Designing a minibinder against a Hydrogenophaga LprI-like protein

The target is the lysozyme inhibitor LprI-like N-terminal domain-containing protein from Hydrogenophaga.

Target sequence: MRRLAALLCLSLVVTASAAQAPDDLPKDCAKAETQRQLTACAYRDFEHAQAAYAAVFRDLAAGLDTARRTLLRTAQKDWLEYRTSTCEFEASAVRGGSAEPMVRLQCQTRVTRERTNELRRQLNCPEGDLSCLRPVRP

Starting binder sequence: QKKMTFKERYEEQKKQMYEAADEMKKALGENGSDEEKDDVLDLYFFLDLLFFNSYQAYIQYLKSN

Backbone model:
Amino acid sequence: MRRLAALLCLSLVVTASAAQAPDDLPKDCAKAETQRQLTACAYRDFEHAQAAYAAVFRDLAAGLDTARRTLLRTAQKDWLEYRTSTCEFEASAVRGGSAEPMVRLQCQTRVTRERTNELRRQLNCPEGDLSCLRPVRP
Amino acid sequence: QKKMTFKERYEEQKKQMYEAADEMKKALGENGSDEEKDDVLDLYFFLDLLFFNSYQAYIQYLKSN
């Protein structure tokens, strides 16, 4: 029972990534030509970025005590709202156009990759770096 | 032998994943360890991450064609 939560988290992340392949995805995104294909490729790139983010968040959180894990979760909920709002703003430049979903997805990918790198810095901190927390979870 | 569309697969997956999370939260109850409670909270965060905004942007594109 108690291990079900960790196994379910891992399964849900992997399953969600695999099950969300868009209908118009071409074999080779370097050769995508239509707006539907370009948007499908942007969605795939976003799914890849989200998988990388989820892995780093999970690894960082696993090394934190409850108080620090709560602080991390709060920061990441605020970050998710920021990602939503900033990409809504960026996509507004093309609102109503056929490229709007692609631009939003590209923005979300960029913001997600930037945040993943910030979290990875915390995960990979050398001993003695006061700007990072060392894992303390038993 | 009709294939499910991406929208249909996405909505079914969303339903199944939230239902599984709800069952895990219920099974855990008040007696779970702090680590297990944190795992459930993180799970809901990941579900929100996966299903909140990228799906809406892509589905809106599909509807606009």

All structures and binding outcomes here are predictions drawn from modelled interfaces, not measurements.

1. Problem: Would the Met17Leu/Leu43Phe/Phe46Tyr/Tyr61Gly variant bind more weakly or more strongly than the starting design? Solution: More weakly, the prediction says. Originally, binder Leu43 rests on target Cys9, binder Phe46 on target Ala54 and Phe57, and binder Tyr61 on target Arg36, Thr39, Ser98 and Pro101, while binder Met17 makes only light contact. The variant cannot be placed reliably; crowding at 43 and 46 or losing the ring at 61 could be responsible. The starting design remains the template, the best design so far, on which each round builds.

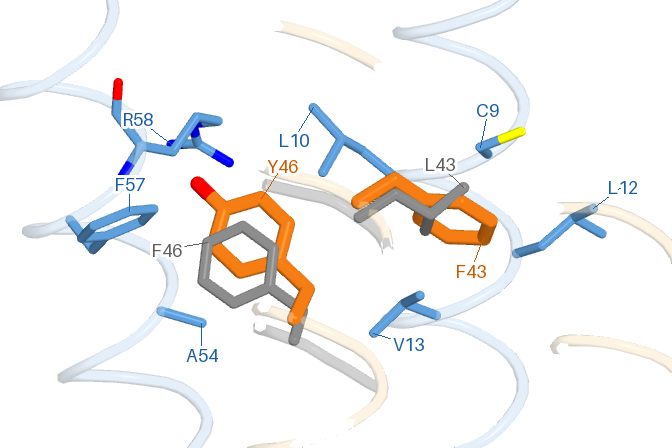
Phe46Tyr and Leu43Phe, with old side chains in gray, new ones in orange, and target residues including Cys9, Leu10, Ala54 and Phe57 in blue. Here and below, any dashes link polar atoms that lie close in one sampled model; the text follows the consensus of the predictions, so the two can differ.

2. Problem: What would you expect if Gln13Arg/Asp42Glu were applied to the template? Solution: Expect weaker binding. Binder Gln13 only grazes target Ala16 and Gln20, but binder Asp42, on helix 2, lies against target Phe57 and forms salt bridges with Arg69 and Arg73. No dependable pose emerges for the variant. A longer acid may fit that arginine pair poorly, although the two mutations cannot be separated here.

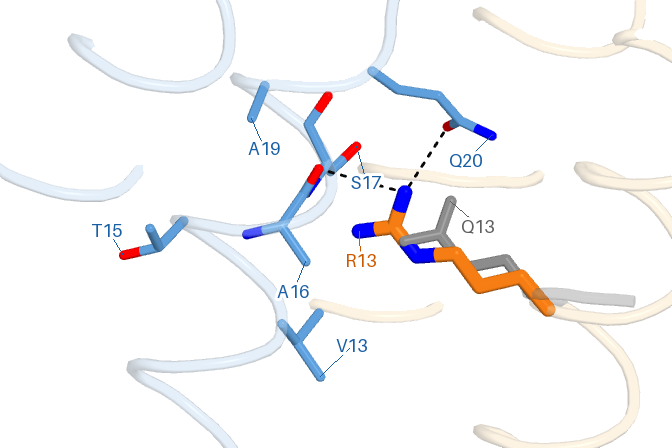
Gln13Arg beside target Val13, Ala16, Ser17 and Gln20.

3. Problem: What is the binding outcome of Asp42Asn alone? Solution: A predicted reduction. Asparagine is about the size of aspartate but lacks the charge that pairs with target Arg69 and Arg73. The variant has no trustworthy pose to inspect, yet so small a change suggests that the negative charge itself matters.

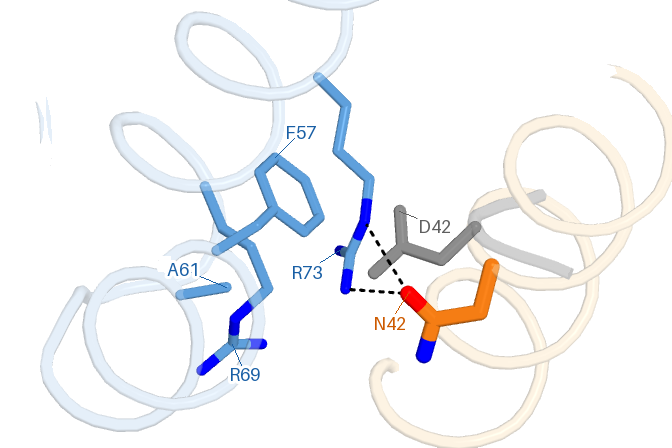
Asp42Asn with target Phe57, Ala61, Arg69 and Arg73.

4. Problem: Is the Asp39Phe/Phe45Glu/Leu49Ala/Tyr61Ser variant a poorer binder than the template? Solution: Yes, it is predicted to be far poorer. In the template, binder Asp39 pairs with target Arg69, binder Phe45 nestles among target Tyr53, Phe57, Gln76, Lys77 and Leu80, and binder Leu49 meets target Gln50, Tyr53 and Trp79. The variant's placement is uncertain. Removing a salt bridge and three large packing side chains, Tyr61 included, probably strips away too much of the interface.

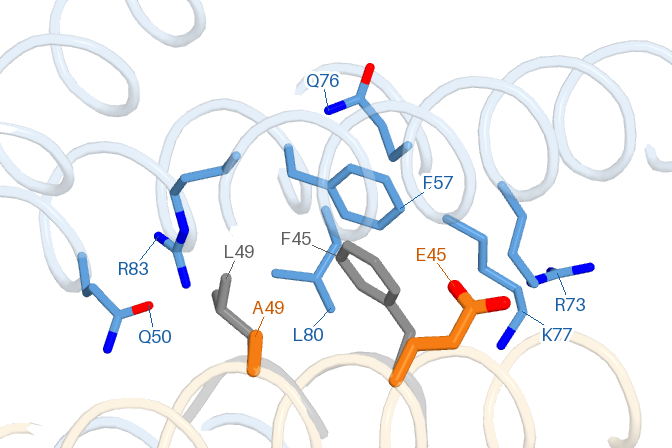
Phe45Glu and Leu49Ala laid onto the template's pose, near target Gln50, Phe57, Gln76, Lys77 and Leu80.

5. Problem: Would Phe6Trp/Leu41Gln/Phe45Gln/Asn53Leu weaken binding or strengthen it? Solution: Weaken it, according to the prediction. Binder Phe6 normally lies along target residues Gln20 to Asp23 and Tyr43, binder Leu41 leans on target Arg73, and binder Asn53 hydrogen-bonds to target Thr84. Trading the binder's Phe45 ring for a polar group is again a plausible cost, but with four mutations and no reliable pose, the cause stays open.

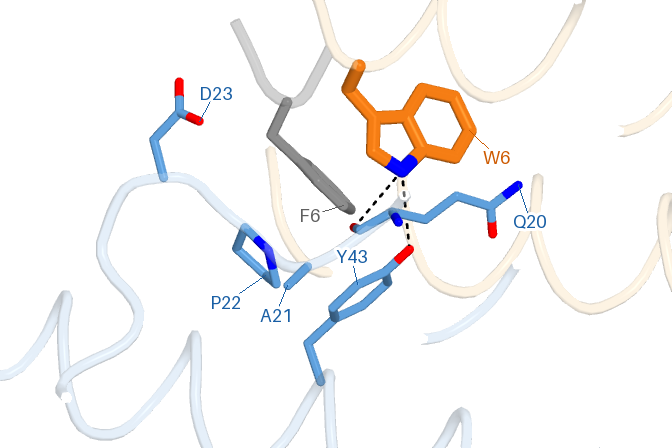
Phe6Trp with target Gln20, Ala21, Pro22, Asp23 and Tyr43.

6. Problem: What would you expect from applying Gln60Ile to the template? Solution: Expect weaker binding, most likely. Binder Gln60, on helix 3, has no lasting contact with the target, and the variant yields no convincing complex. The contacts do not explain this result.

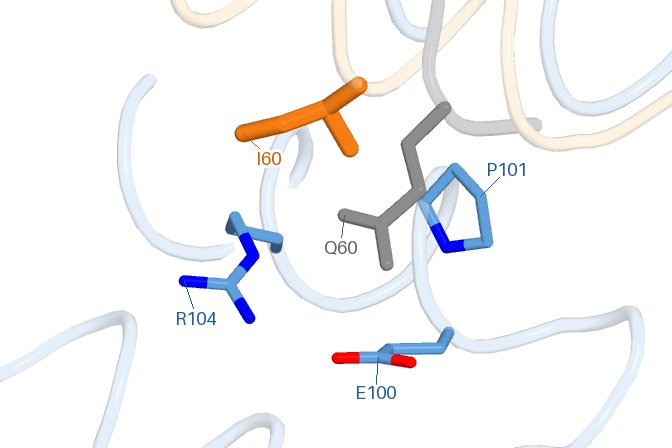
Gln60Ile near target Glu100, Pro101 and Arg104.

7. Problem: What does Phe46Leu/Asn65Gln do to binding? Solution: It brings a large predicted improvement. Binder Leu46 keeps the contacts with target Ala54 and Phe57 and adds Leu10. At the binder's end, Asn65 only brushes target Arg36, whereas Gln65 hydrogen-bonds to target Asp24. Packing along helix 3 also shifts, with binder Gln60 now reaching target Pro101 and Arg104. Leucine may fit the hydrophobic site better than a flat ring, but either mutation could supply the gain. This variant becomes the template.

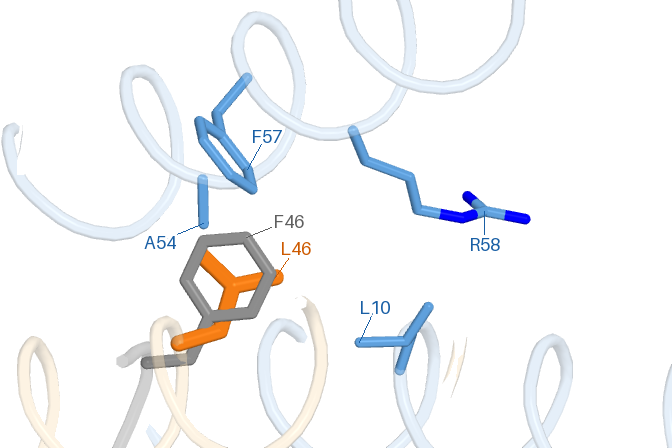
Phe46Leu among target Leu10, Ala54, Phe57 and Arg58.

8. Problem: Is Glu36Arg/Leu43Val/Asn53Ile/Gln56Asn a poorer binder than the template? Solution: Yes, far poorer in the prediction. Reversing the charge of binder Glu36 removes its salt bridge to target Arg2. Binder Leu43 covers target Cys9 and Leu10, while the shorter valine hardly reaches Leu10. Binder position 53 gives up its hydrogen bond to target Thr84, and position 56 has no steady contact either way. Binder Met24 also leaves target Ala5 and Cys9, suggesting a looser hold on the target's N-terminal helix. The template stays.

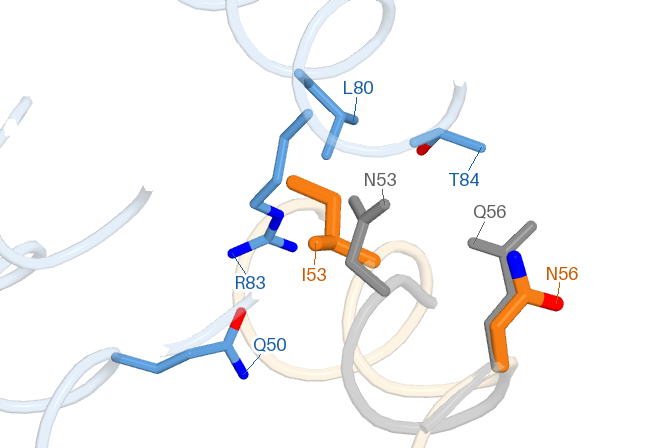
Asn53Ile and Gln56Asn near target Gln50, Leu80, Arg83 and Thr84.

9. Problem: Would the Glu35Asp variant bind more weakly than the template, or more strongly? Solution: Probably neither; the two are predicted to be roughly equal. Both acids lie against target Arg3 and form a salt bridge with it, so the flexible arginine seems to accommodate either length. The template keeps Glu35.

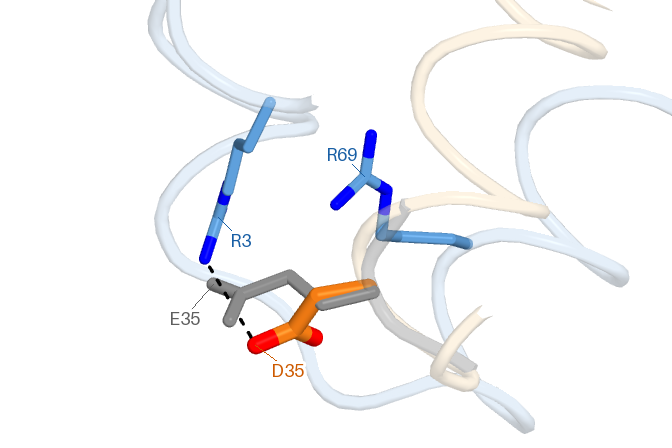
Glu35Asp with target Arg3 and Arg69.

10. Problem: What would you expect if Leu50Lys/Phe52Gly/Asn53Asp/Tyr55Ala were applied? Solution: Expect stronger binding, probably. Binder Leu50 touches target Val13 and Ser17; lysine retains the Val13 contact and adds a salt bridge to target Glu47. Its hydrocarbon stem and charged tip appear to suit this mixed surface. Binder Ala55 settles against target Phe46, where tyrosine has no steady contact. Binder position 53 lets go of target Leu80 and Thr84, and position 52 stays off the interface. No mutation is isolated, and all four enter the template.

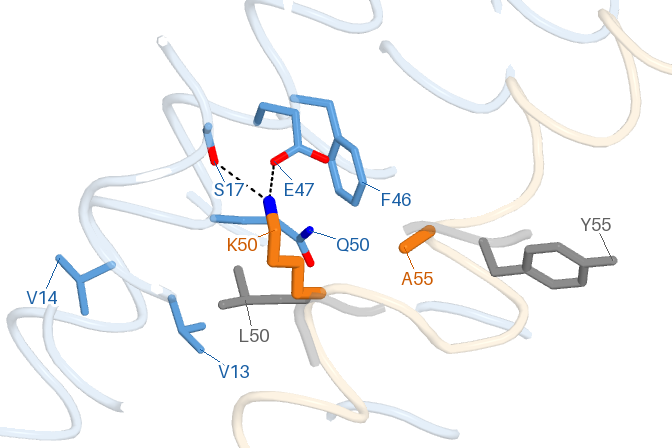
Leu50Lys and Tyr55Ala with target Val13, Ser17, Phe46 and Glu47.

11. Problem: What is the binding outcome of Tyr10Phe? Solution: A predicted improvement. With or without its hydroxyl, this binder ring only skims target Gln20 and Tyr43. Elsewhere, binder Gln65 gains packing against target Arg36 while helix 3 sheds some contacts, so the interface offers no clear explanation. Phe10 is carried forward.

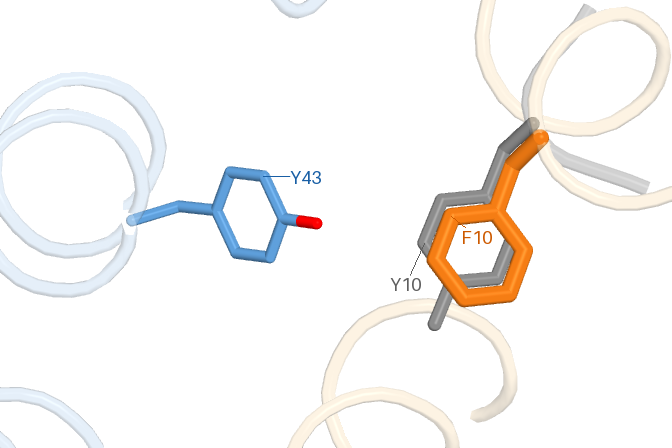
Tyr10Phe beside target Tyr43.

12. Problem: Is the Glu35Ser/Asp38Ala/Leu41Ile/Leu49Val variant a poorer binder than the template? Solution: Yes, it is modelled as poorer. Binder position 35 loses its salt bridge to target Arg3, and binder position 38 loses both a salt bridge to target Arg73 and a hydrogen bond to Thr66. Binder Ile41 still meets target Arg73, while binder Val49 keeps target Tyr53 but trades Gln50 and Trp79 for Leu80. Lost charge pairing and a shorter reach at 49 may both contribute. None of the mutations is kept.

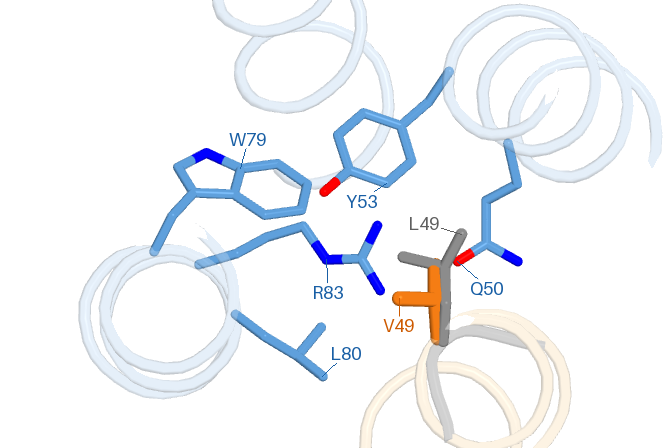
Leu49Val among target Gln50, Tyr53, Trp79, Leu80 and Arg83.

13. Problem: Would Ala20Met/Lys50Trp make binding weaker or stronger? Solution: Much weaker, by prediction. Binder Ala20 has no persistent contact, whereas binder Lys50 spans target Val13 and Glu47. Tryptophan cannot form the salt bridge, and either bulky newcomer might crowd its surroundings. That remains an inference, since the variant finds no well-defined position on the target.

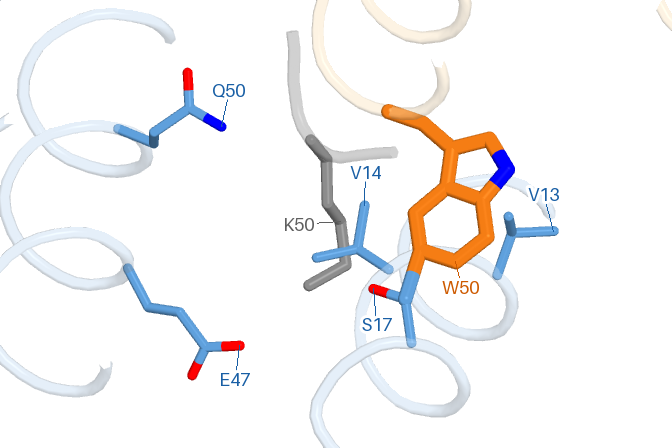
Lys50Trp near target Val13, Val14, Ser17, Glu47 and Gln50.

14. Problem: What would you expect if the template received Leu41Ala? Solution: Expect roughly unchanged binding. Alanine rests against target Arg73 as leucine does, which suggests that the larger side chain adds little here. The template retains Leu41.

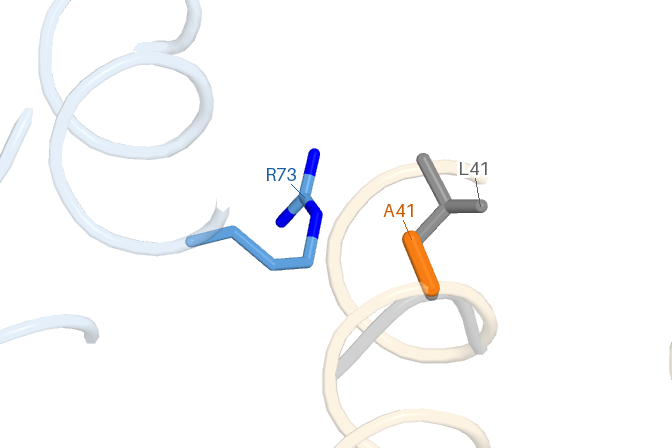
Leu41Ala beside target Arg73.

15. Problem: How does binding respond to Asp42Glu/Leu46Val? Solution: With a predicted reduction. Binder Glu42 still meets target Phe57 and Arg69 but loses the salt bridge to Arg73. Binder Val46 keeps target Leu10 and Phe57 and picks up Val13, yet no longer reaches Ala54 or Arg58. The hydrogen bond from binder Asp38 to target Thr66 goes too. As in round 2, glutamate at 42 accompanies a setback, though neither round tests it alone.

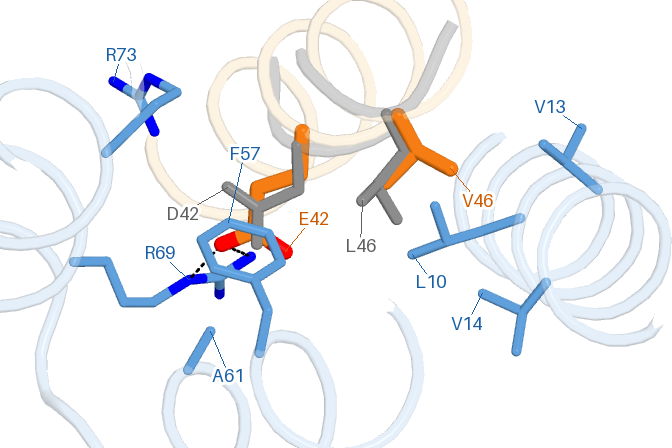
Leu46Val and Asp42Glu with target Leu10, Val13, Phe57, Arg69 and Arg73.

16. Problem: Is Met17Val/Phe45Thr a poorer binder than the template? Solution: Yes, it is computed to be much poorer. Binder Met17 lies on target Cys9, while valine merely grazes target Val13. Binder Thr45 retains target Phe57, Arg73 and Gln76, adding a backbone hydrogen bond with the last, but loses Tyr53 and Lys77. This broad site seems to favor a large hydrophobic ring, consistent with rounds 4 and 5, although other mutations are present each time.

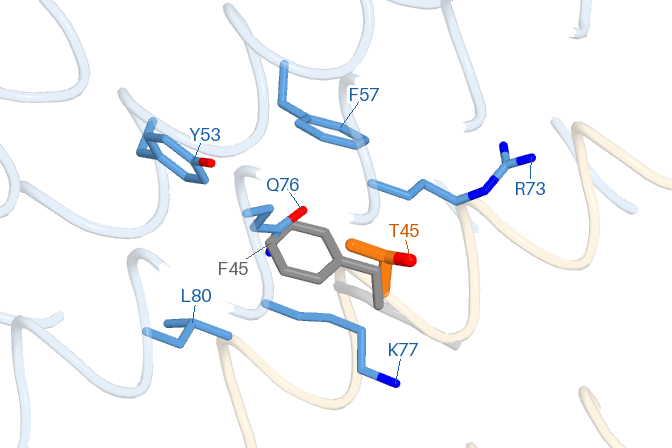
Phe45Thr among target Tyr53, Phe57, Arg73, Gln76, Lys77 and Leu80.

17. Problem: Would the Ala20Glu variant bind more weakly or more strongly? Solution: Probably neither; predicted binding is about equal. Glutamate just reaches target Cys9, where alanine has no regular contact. Binder Glu36 loses its salt bridge to target Arg2 and binder Phe45 its contact with target Arg73, hinting that both interactions are dispensable. Ala20 stays in the template.

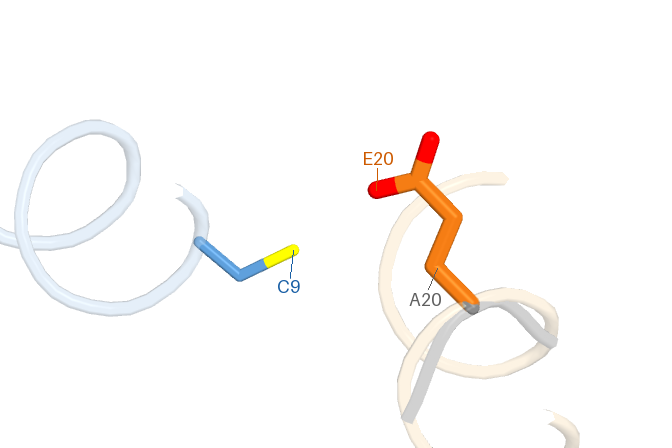
Ala20Glu near target Cys9.

18. Problem: What would you expect if Phe10Val were applied? Solution: Expect weaker binding. Valine loses the ring's faint contacts with target Gln20 and Tyr43. Farther away, binder Leu46, Lys50 and Ser54 lose their packing against target Leu10, Val13 and Phe46, respectively. The ring may therefore act indirectly, by supporting the arrangement of the binder's helices. The mutation is not kept.

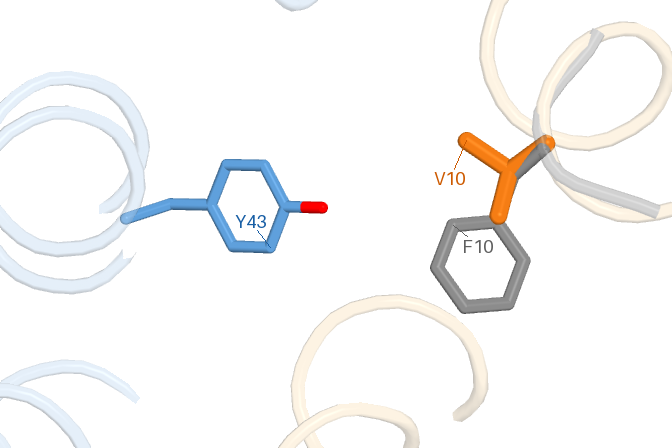
Phe10Val beside target Tyr43.

The best design overall is the template from round 11. It carries Tyr10Phe/Phe46Leu/Leu50Lys/Phe52Gly/Asn53Asp/Tyr55Ala/Asn65Gln and is predicted to bind far better than the start, with a confidently modelled interface.

Final binder sequence: QKKMTFKERFEEQKKQMYEAADEMKKALGENGSDEEKDDVLDLYFLLDLKFGDSAQAYIQYLKSQ

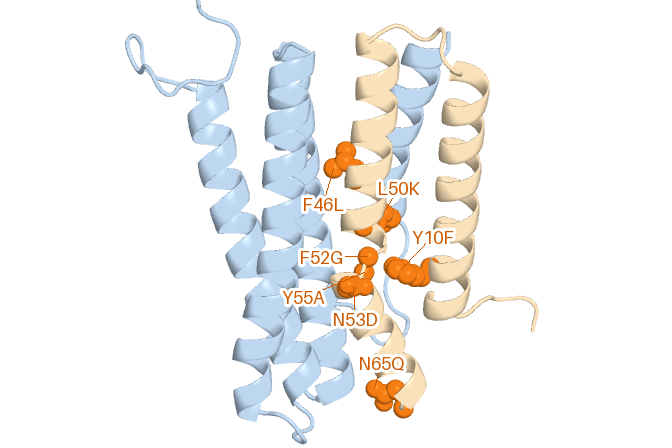
The whole final complex, with the target in pale blue, the binder in pale orange and side chains that differ from the start as orange spheres.

The predictions favor a binder whose helix 2 presents acids followed by hydrophobic side chains. Binder Glu35, Asp38, Asp39 and Asp42 face target Arg3, Arg69 and Arg73. The case for aspartate is clearest at 42, while 35 accepts either acid. Binder Phe45, Leu46 and Leu49 cover the surface around target Leu10, Tyr53, Phe57 and Trp79, and binder Lys50 links target Val13 to Glu47. These preferences at 45 to 50 are inferred from combined mutations.

Around that core, the modelled interface places binder Met17, Met24 and Leu43 on the target's N-terminal helix, binder Phe6 and Arg9 on the target loop from Gln20 to Asp23, and binder Tyr58 and Tyr61 near target Thr39. Phenylalanine is the best residue tried at binder position 10, despite little direct contact, and alanine at 41 or glutamate at 20 is tolerated. The predictions argue against neutralizing the binder's acidic cluster, placing small or polar residues at 45, shortening the leucines at 43, 46 and 49, adding bulk at 20 and 50 together, or using valine at 10 or isoleucine at 60.